# Nanobody variants against a bacterial ferredoxin

Target ferredoxin: MTYVVTDSCVKCKYTDCVEVCPVDCFHEGEMMVVIDPEKCIDCGVCEAECPVGAIKPEAEELIKWIELGQEFSKKWPQILHKKAPLPQADLYKDKTNKFEKYCISK

Starting nanobody (VHH): EVQLVESGGGVVQPGRSLRLSCAASGFSLSDNISHWVRQAPGKGLEWIGNIITPDNINYNPSLKSLVTISRDDSTNTLYLQMNSLRAEDTAIYYCARRPRRKDPRGSKTYWGKGTLVTVSS

Computed backbone of the complex, before any changes:
Amino acid sequence: MTYVVTDSCVKCKYTDCVEVCPVDCFHEGEMMVVIDPEKCIDCGVCEAECPVGAIKPEAEELIKWIELGQEFSKKWPQILHKKAPLPQADLYKDKTNKFEKYCISK
Amino acid sequence: EVQLVESGGGVVQPGRSLRLSCAASGFSLSDNISHWVRQAPGKGLEWIGNIITPDNINYNPSLKSLVTISRDDSTNTLYLQMNSLRAEDTAIYYCARRPRRKDPRGSKTYWGKGTLVTVSS
Repeated sequence: MTYVVTDSCVKCKYTDCVEVCPVDCFHEGEMMVVIDPEKCIDCGVCEAECPVGAIKPEAEELIKWIELGQEFSKKWPQILHKKAPLPQADLYKDKTNKFEKYCISK
Repeated sequence: EVQLVESGGGVVQPGRSLRLSCAASGFSLSDNISHWVRQAPGKGLEWIGNIITPDNINYNPSLKSLVTISRDDSTNTLYLQMNSLRAEDTAIYYCARRPRRKDPRGSKTYWGKGTLVTVSS
């Protein structure tokens, strides 16, 4: 079982979740963070820390996000500290379908 | 040097209580997020809970009625009180610390070596 970062993180990248992970399982791209599902211990502490509700427990409808997290964790560098949100995070926090529109493999 | 040393483990009968300690050195617990995590034989890691501040303590919902986390800042020691122990509580118990902000000693979560608790009749 794992937690997963979903579309609401895209273009926002608040990173509050990073501060609380006991296993350091977060990796960062330019537009979002992801959870490494192989490291995650299903503790859920990060879910409450996300100001936009981007982090959710594993569910069947979220399998694509889990697979993306697994893939991107191999490519994206680890993030250990909270960083400032992206410059326009507050403008994008309520928008949907952002991964397809804005995210790239970097 | 950052160190976490767990103690208080051992063999205990079912139904009894046990208090584990985690002595911290090289950093102040009050400036860090502290976690308790356990690993039963042949199982994955199970998060027990954390303490962020004295007014912000969080528990795994499945364990919440059985455990209490506390911290003594004067001795820089983290505690885990466990009640009504069962055989399924047999595990190695770890404390872990995570800096609340960037730390020149490193920002990765640091884990103690663990203390074994065996619940056996």

The site on the target comprises helical Val18, Glu19, Val20 and Val45, together with loop residues Cys21 to Asp24, Ile41, Cys43, Leu80 and His81. The binder's CDR1 meets Val20 and Pro22, its CDR3 reaches from Glu19 and Asp24 to Leu80 and His81, and its framework covers Ile41, Cys43 and Val45. Numbering is sequential along each chain and follows no antibody scheme.

All structures here are computed, and the effect of each replacement is inferred from those predictions rather than measured. Each trial is compared with the template, the best design up to that point.

## Trial 1: Pro99Lys

Pro99, in the binder's CDR3, only grazes target Glu19. Pro99Lys brings a decline in predicted affinity relative to the template. The variant has no reliable pose; proline may help by stiffening the loop.

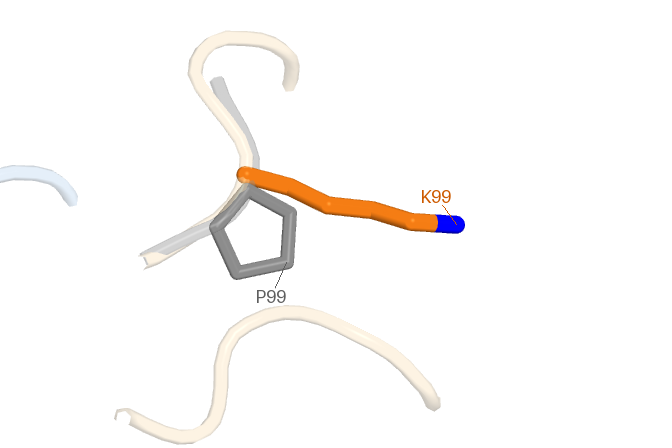
Pro99Lys laid onto the template's pose, with the old side chain gray and the new one orange; target residues, blue in close-ups, are too distant to be drawn. Throughout, dashed lines are the polar contacts of just the one model drawn; the discussion ignores those that don't recur across predictions.

## Trial 2: Arg98Met

CDR3 Arg98 forms a salt bridge with target Asp24, rests against Glu19 and hydrogen-bonds to the backbone of Val18, Glu19 and Leu80. Once Arg98Met is introduced, the nanobody is predicted to bind far more weakly. No dependable pose emerges, but methionine probably suffers from having length without charge or hydrogen-bond donors.

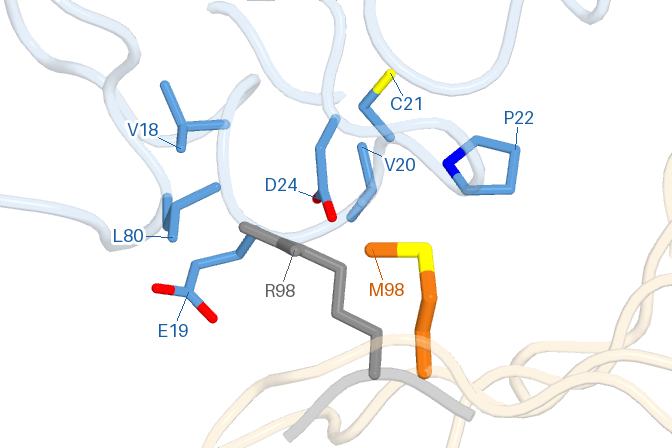
Arg98Met with target residues including Glu19, Asp24 and Leu80.

## Trial 3: Arg98His

Arg98His replaces the same binder arginine, the partner of target Asp24. With this replacement, predicted binding goes down. Its contacts are uncertain, though a short, mostly neutral histidine is unlikely to sustain the salt bridge.

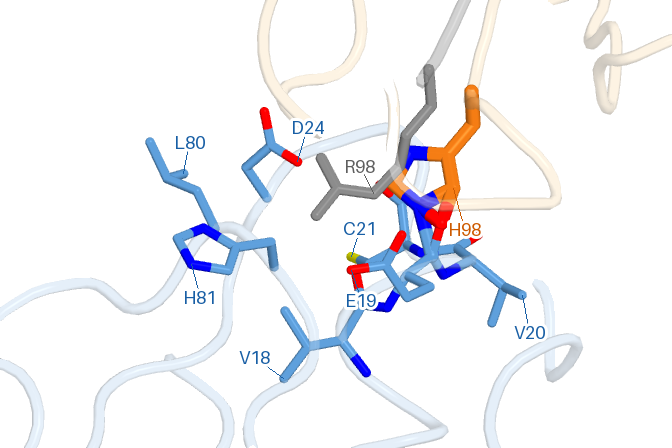
Arg98His with target residues including Glu19, Asp24 and His81.

## Trial 4: Asp103Ile

CDR3 Asp103 has no consistent contact with the target. Modelled affinity for Asp103Ile falls below the template's. The variant cannot be placed with confidence, and the contacts do not explain the loss.

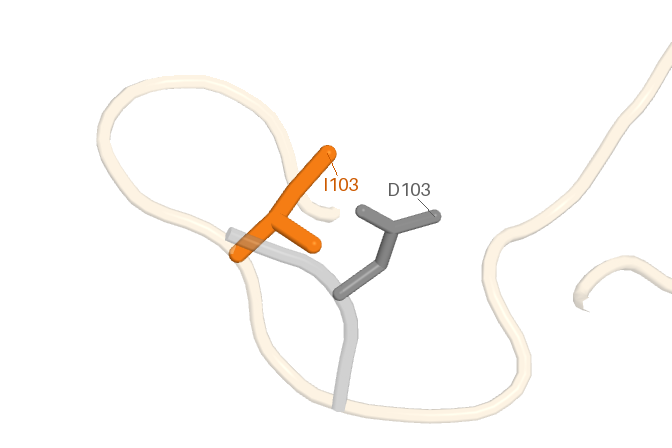
Asp103Ile, with no target residue near enough to draw.

## Trial 5: Thr109Arg

CDR3 Thr109 lies against target Pro22 and hydrogen-bonds to Asp24 through both backbone and side chain. With Thr109Arg in place, the nanobody is expected to be a weaker binder. Its pose is unresolved; arginine may be too large for this spot.

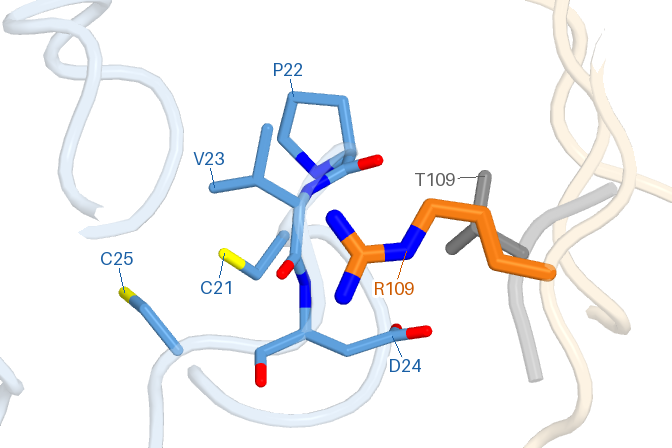
Thr109Arg laid onto the template's pose, with target Cys21 to Cys25.

## Trial 6: Thr109His

Thr109His puts a ring in place of the binder threonine that meets target Pro22 and Asp24. Computed binding drops. There is no trustworthy pose, but histidine probably cannot reproduce the geometry of the hydroxyl's hydrogen bond.

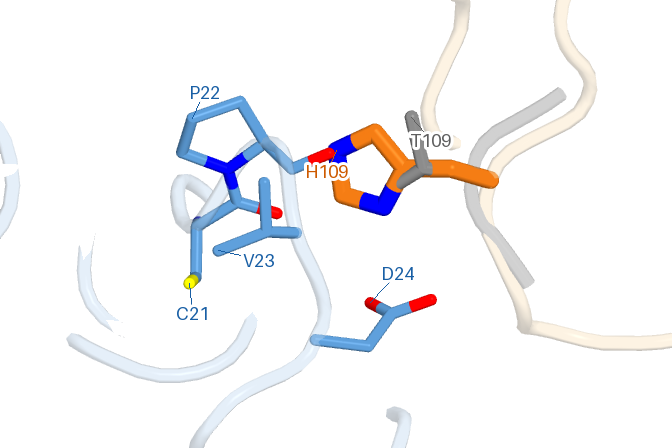
Thr109His with target Cys21 to Asp24.

## Trial 7: Lys108Arg

CDR3 Lys108 leans on target Leu80. Lys108Arg shows essentially no departure in predicted affinity, so the starting design remains the template. Arginine keeps the Leu80 contact, as seems reasonable for another long, positive side chain.

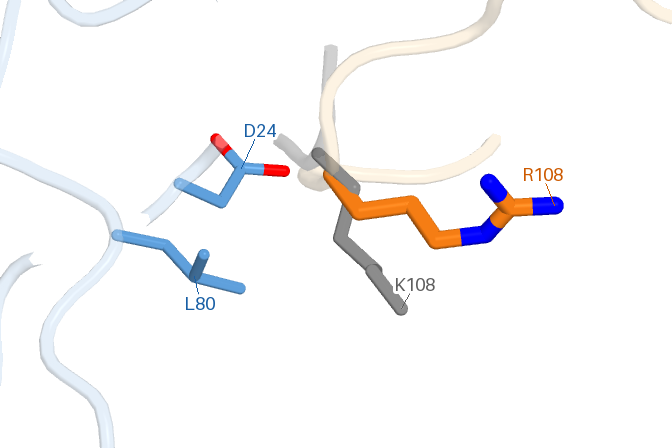
Lys108Arg with target Asp24 and Leu80.

## Trial 8: Lys102Glu

CDR3 Lys102 sits against target His81. Once Lys102Glu reverses its charge, the nanobody is predicted to bind more tightly and becomes the template.

Glu102 still touches His81, while target Glu19 gains a contact with binder Ile33 and a salt bridge with binder Arg100. The target continues from His81 into Lys82 and Lys83, so a negative charge may suit this neighborhood and let the loop settle.

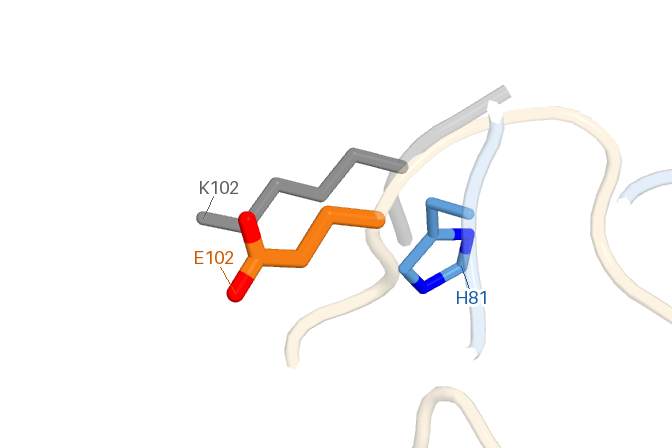
Lys102Glu with target His81.

## Trial 9: Arg98Val

In this template, binder Arg98 pairs with target Asp24, touches Val20 and hydrogen-bonds to the backbone of Val18, Glu19, Cys21 and Leu80. If you make Arg98Val, predicted binding goes down. Valine only brushes Glu19, Cys21 and Pro22, and the missing polar bonds are the likely cost.

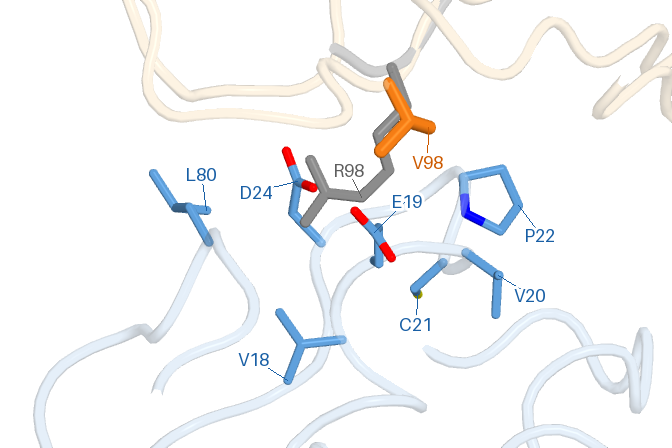
Arg98Val with target residues including Glu19, Cys21, Pro22 and Asp24.

## Trial 10: Thr109Arg

Thr109Arg is now made alongside Glu102, where binder Thr109 still engages target Pro22 and Asp24. Predicted affinity declines steeply from the template's. Again no reliable pose is found, suggesting that Glu102 does nothing to make room for arginine.

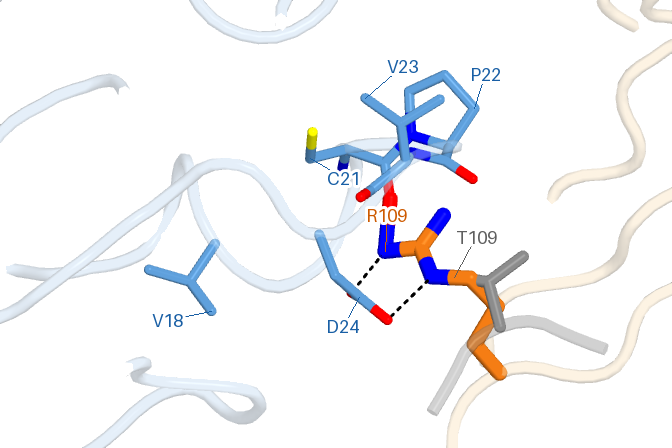
Thr109Arg with target Val18 and Cys21 to Asp24.

## Trial 11: Lys108Glu

Lys108Glu reverses the charge of the binder lysine resting on target Leu80. The nanobody becomes a tighter binder in the prediction, and the replacement is carried forward.

Glu108 also rests on Leu80, so packing alone does not explain the gain. Since lysine and arginine perform alike here, charge is the likely difference, perhaps acting at a distance on target Lys82 and Lys83.

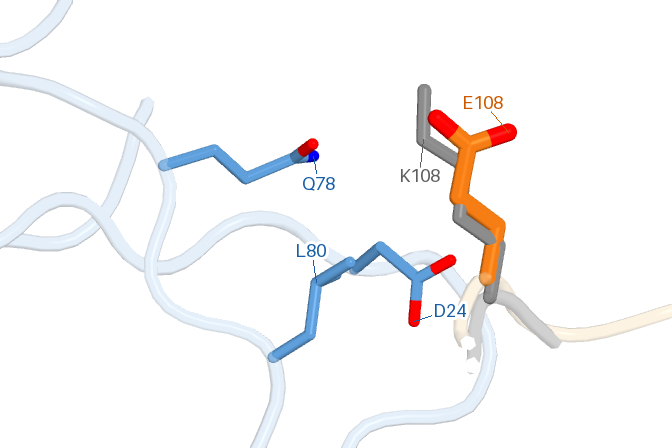
Lys108Glu with target Asp24, Gln78 and Leu80.

## Trial 12: Thr109Leu

Binder Thr109 still touches target Pro22 and hydrogen-bonds to Asp24. If you make Thr109Leu, modelled binding falls sharply.

Leucine lies against Pro22, Val23 and Asp24 without those hydrogen bonds. Binder Trp47 picks up target Pro22, while binder Glu108 loses Leu80. Nonpolar packing appears to be a poor substitute for a polar partner to Asp24.

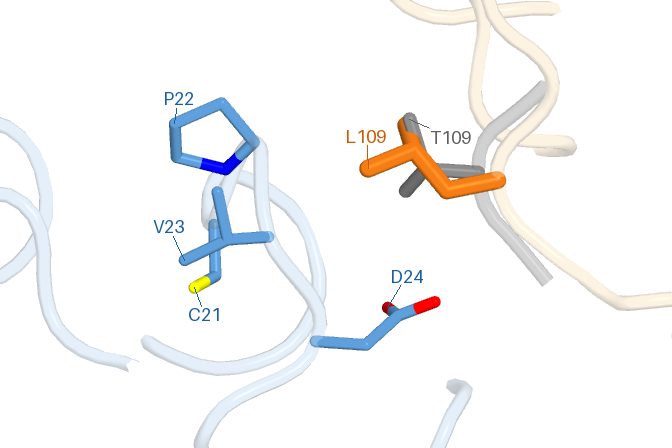
Thr109Leu with target Cys21 to Asp24.

## Trial 13: Arg98Lys

Binder Arg98 now touches target Glu19 and Val20, hydrogen-bonds to the backbone of Cys21 and Leu80, and pairs with Asp24. Arg98Lys improves predicted affinity and joins the template.

Lysine keeps the Asp24 salt bridge, the Leu80 hydrogen bond and the Glu19 contact, but gives up Val20 and Cys21. Retaining a positive charge probably separates it from methionine, histidine and valine. Its advantage over arginine is not evident from the contacts, though its smaller tip may fit more easily.

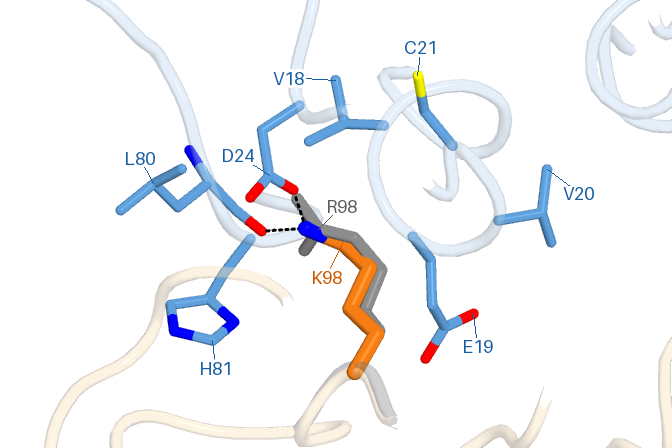
Arg98Lys with target residues including Glu19, Asp24 and Leu80.

## Trial 14: Arg100Asn

CDR3 Arg100 forms a salt bridge with target Glu19. Once Arg100Asn is introduced, the nanobody is predicted to be a weaker binder.

Asparagine merely grazes target His81, and is probably too short and neutral to hold Glu19. Binder Pro99 also loses its contact with His81, and framework Trp111 its hydrogen bond to the target's Pro22 backbone, suggesting that the salt bridge steadies the wider interface.

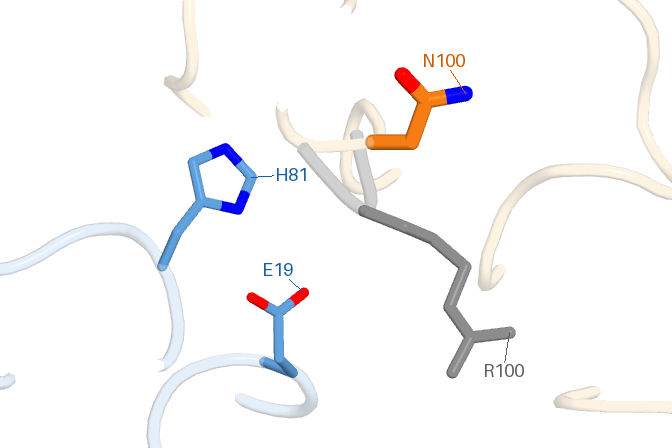
Arg100Asn with target Glu19 and His81.

## Trial 15: His35Phe

His35, in the binder's CDR1, packs against target Pro22. With His35Phe, predicted binding goes down. Phenylalanine spreads over Val20, Cys21 and Pro22, but its larger, nonpolar ring may crowd this surface.

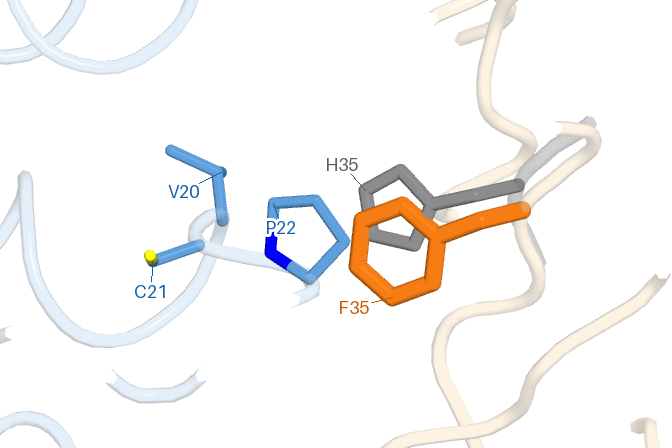
His35Phe with target Val20, Cys21 and Pro22.

## Trial 16: His35Val

His35Val exchanges the binder ring on target Pro22 for a small, branched side chain. Computed affinity declines from the template's. Valine hardly reaches Pro22, and binder Ser107 loses its contact with target Leu80. Taken with phenylalanine, this suggests that the position needs histidine's intermediate size or its polarity.

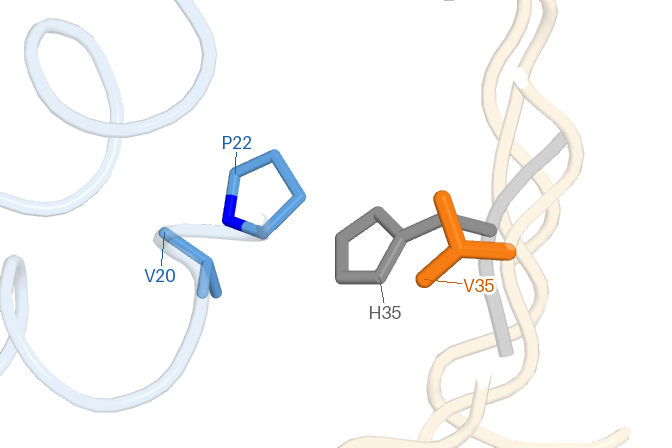
His35Val with target Val20 and Pro22.

## The resulting design

The best design is the template from trial 13, carrying Arg98Lys, Lys102Glu and Lys108Glu. It is predicted to bind far better than the start, with moderate confidence in the modelled interface.

Final nanobody: EVQLVESGGGVVQPGRSLRLSCAASGFSLSDNISHWVRQAPGKGLEWIGNIITPDNINYNPSLKSLVTISRDDSTNTLYLQMNSLRAEDTAIYYCARKPRREDPRGSETYWGKGTLVTVSS

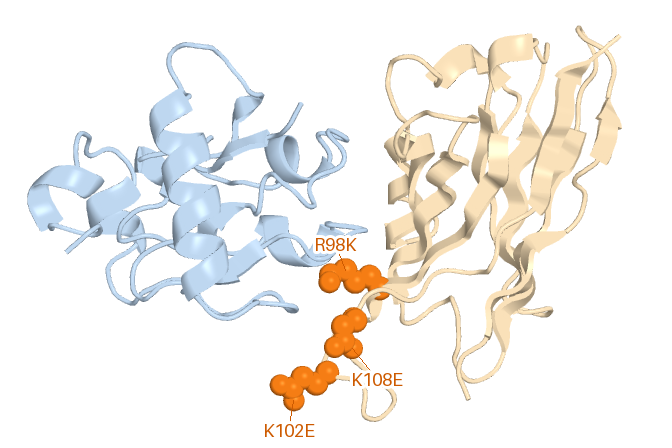
The whole final complex, with the target pale blue, the binder pale orange and the side chains that differ from the start as orange spheres.

## What this target wants from a binder

The predictions favor a CDR3 built around target Asp24. Binder position 98 needs a long, positive side chain to pair with it, with lysine preferred to arginine. Position 109 does best with threonine, which hydrogen-bonds to Asp24 while fitting against target Pro22. Binder Arg100 adds a salt bridge to target Glu19, whereas positions 102 and 108, facing target His81 and Leu80, prefer glutamate to lysine.

Around this core, the models favor keeping binder His35 on target Pro22, along with binder Pro99 and Asp103. Binder Ile33, Leu45, Trp47, Ser107 and Trp111 also line the interface, but no trial varies them. The predictions argue against an uncharged residue at 98, asparagine at 100, a bulky or nonpolar residue at 109, and nonpolar replacements at 35, even when the new side chain touches more of the target.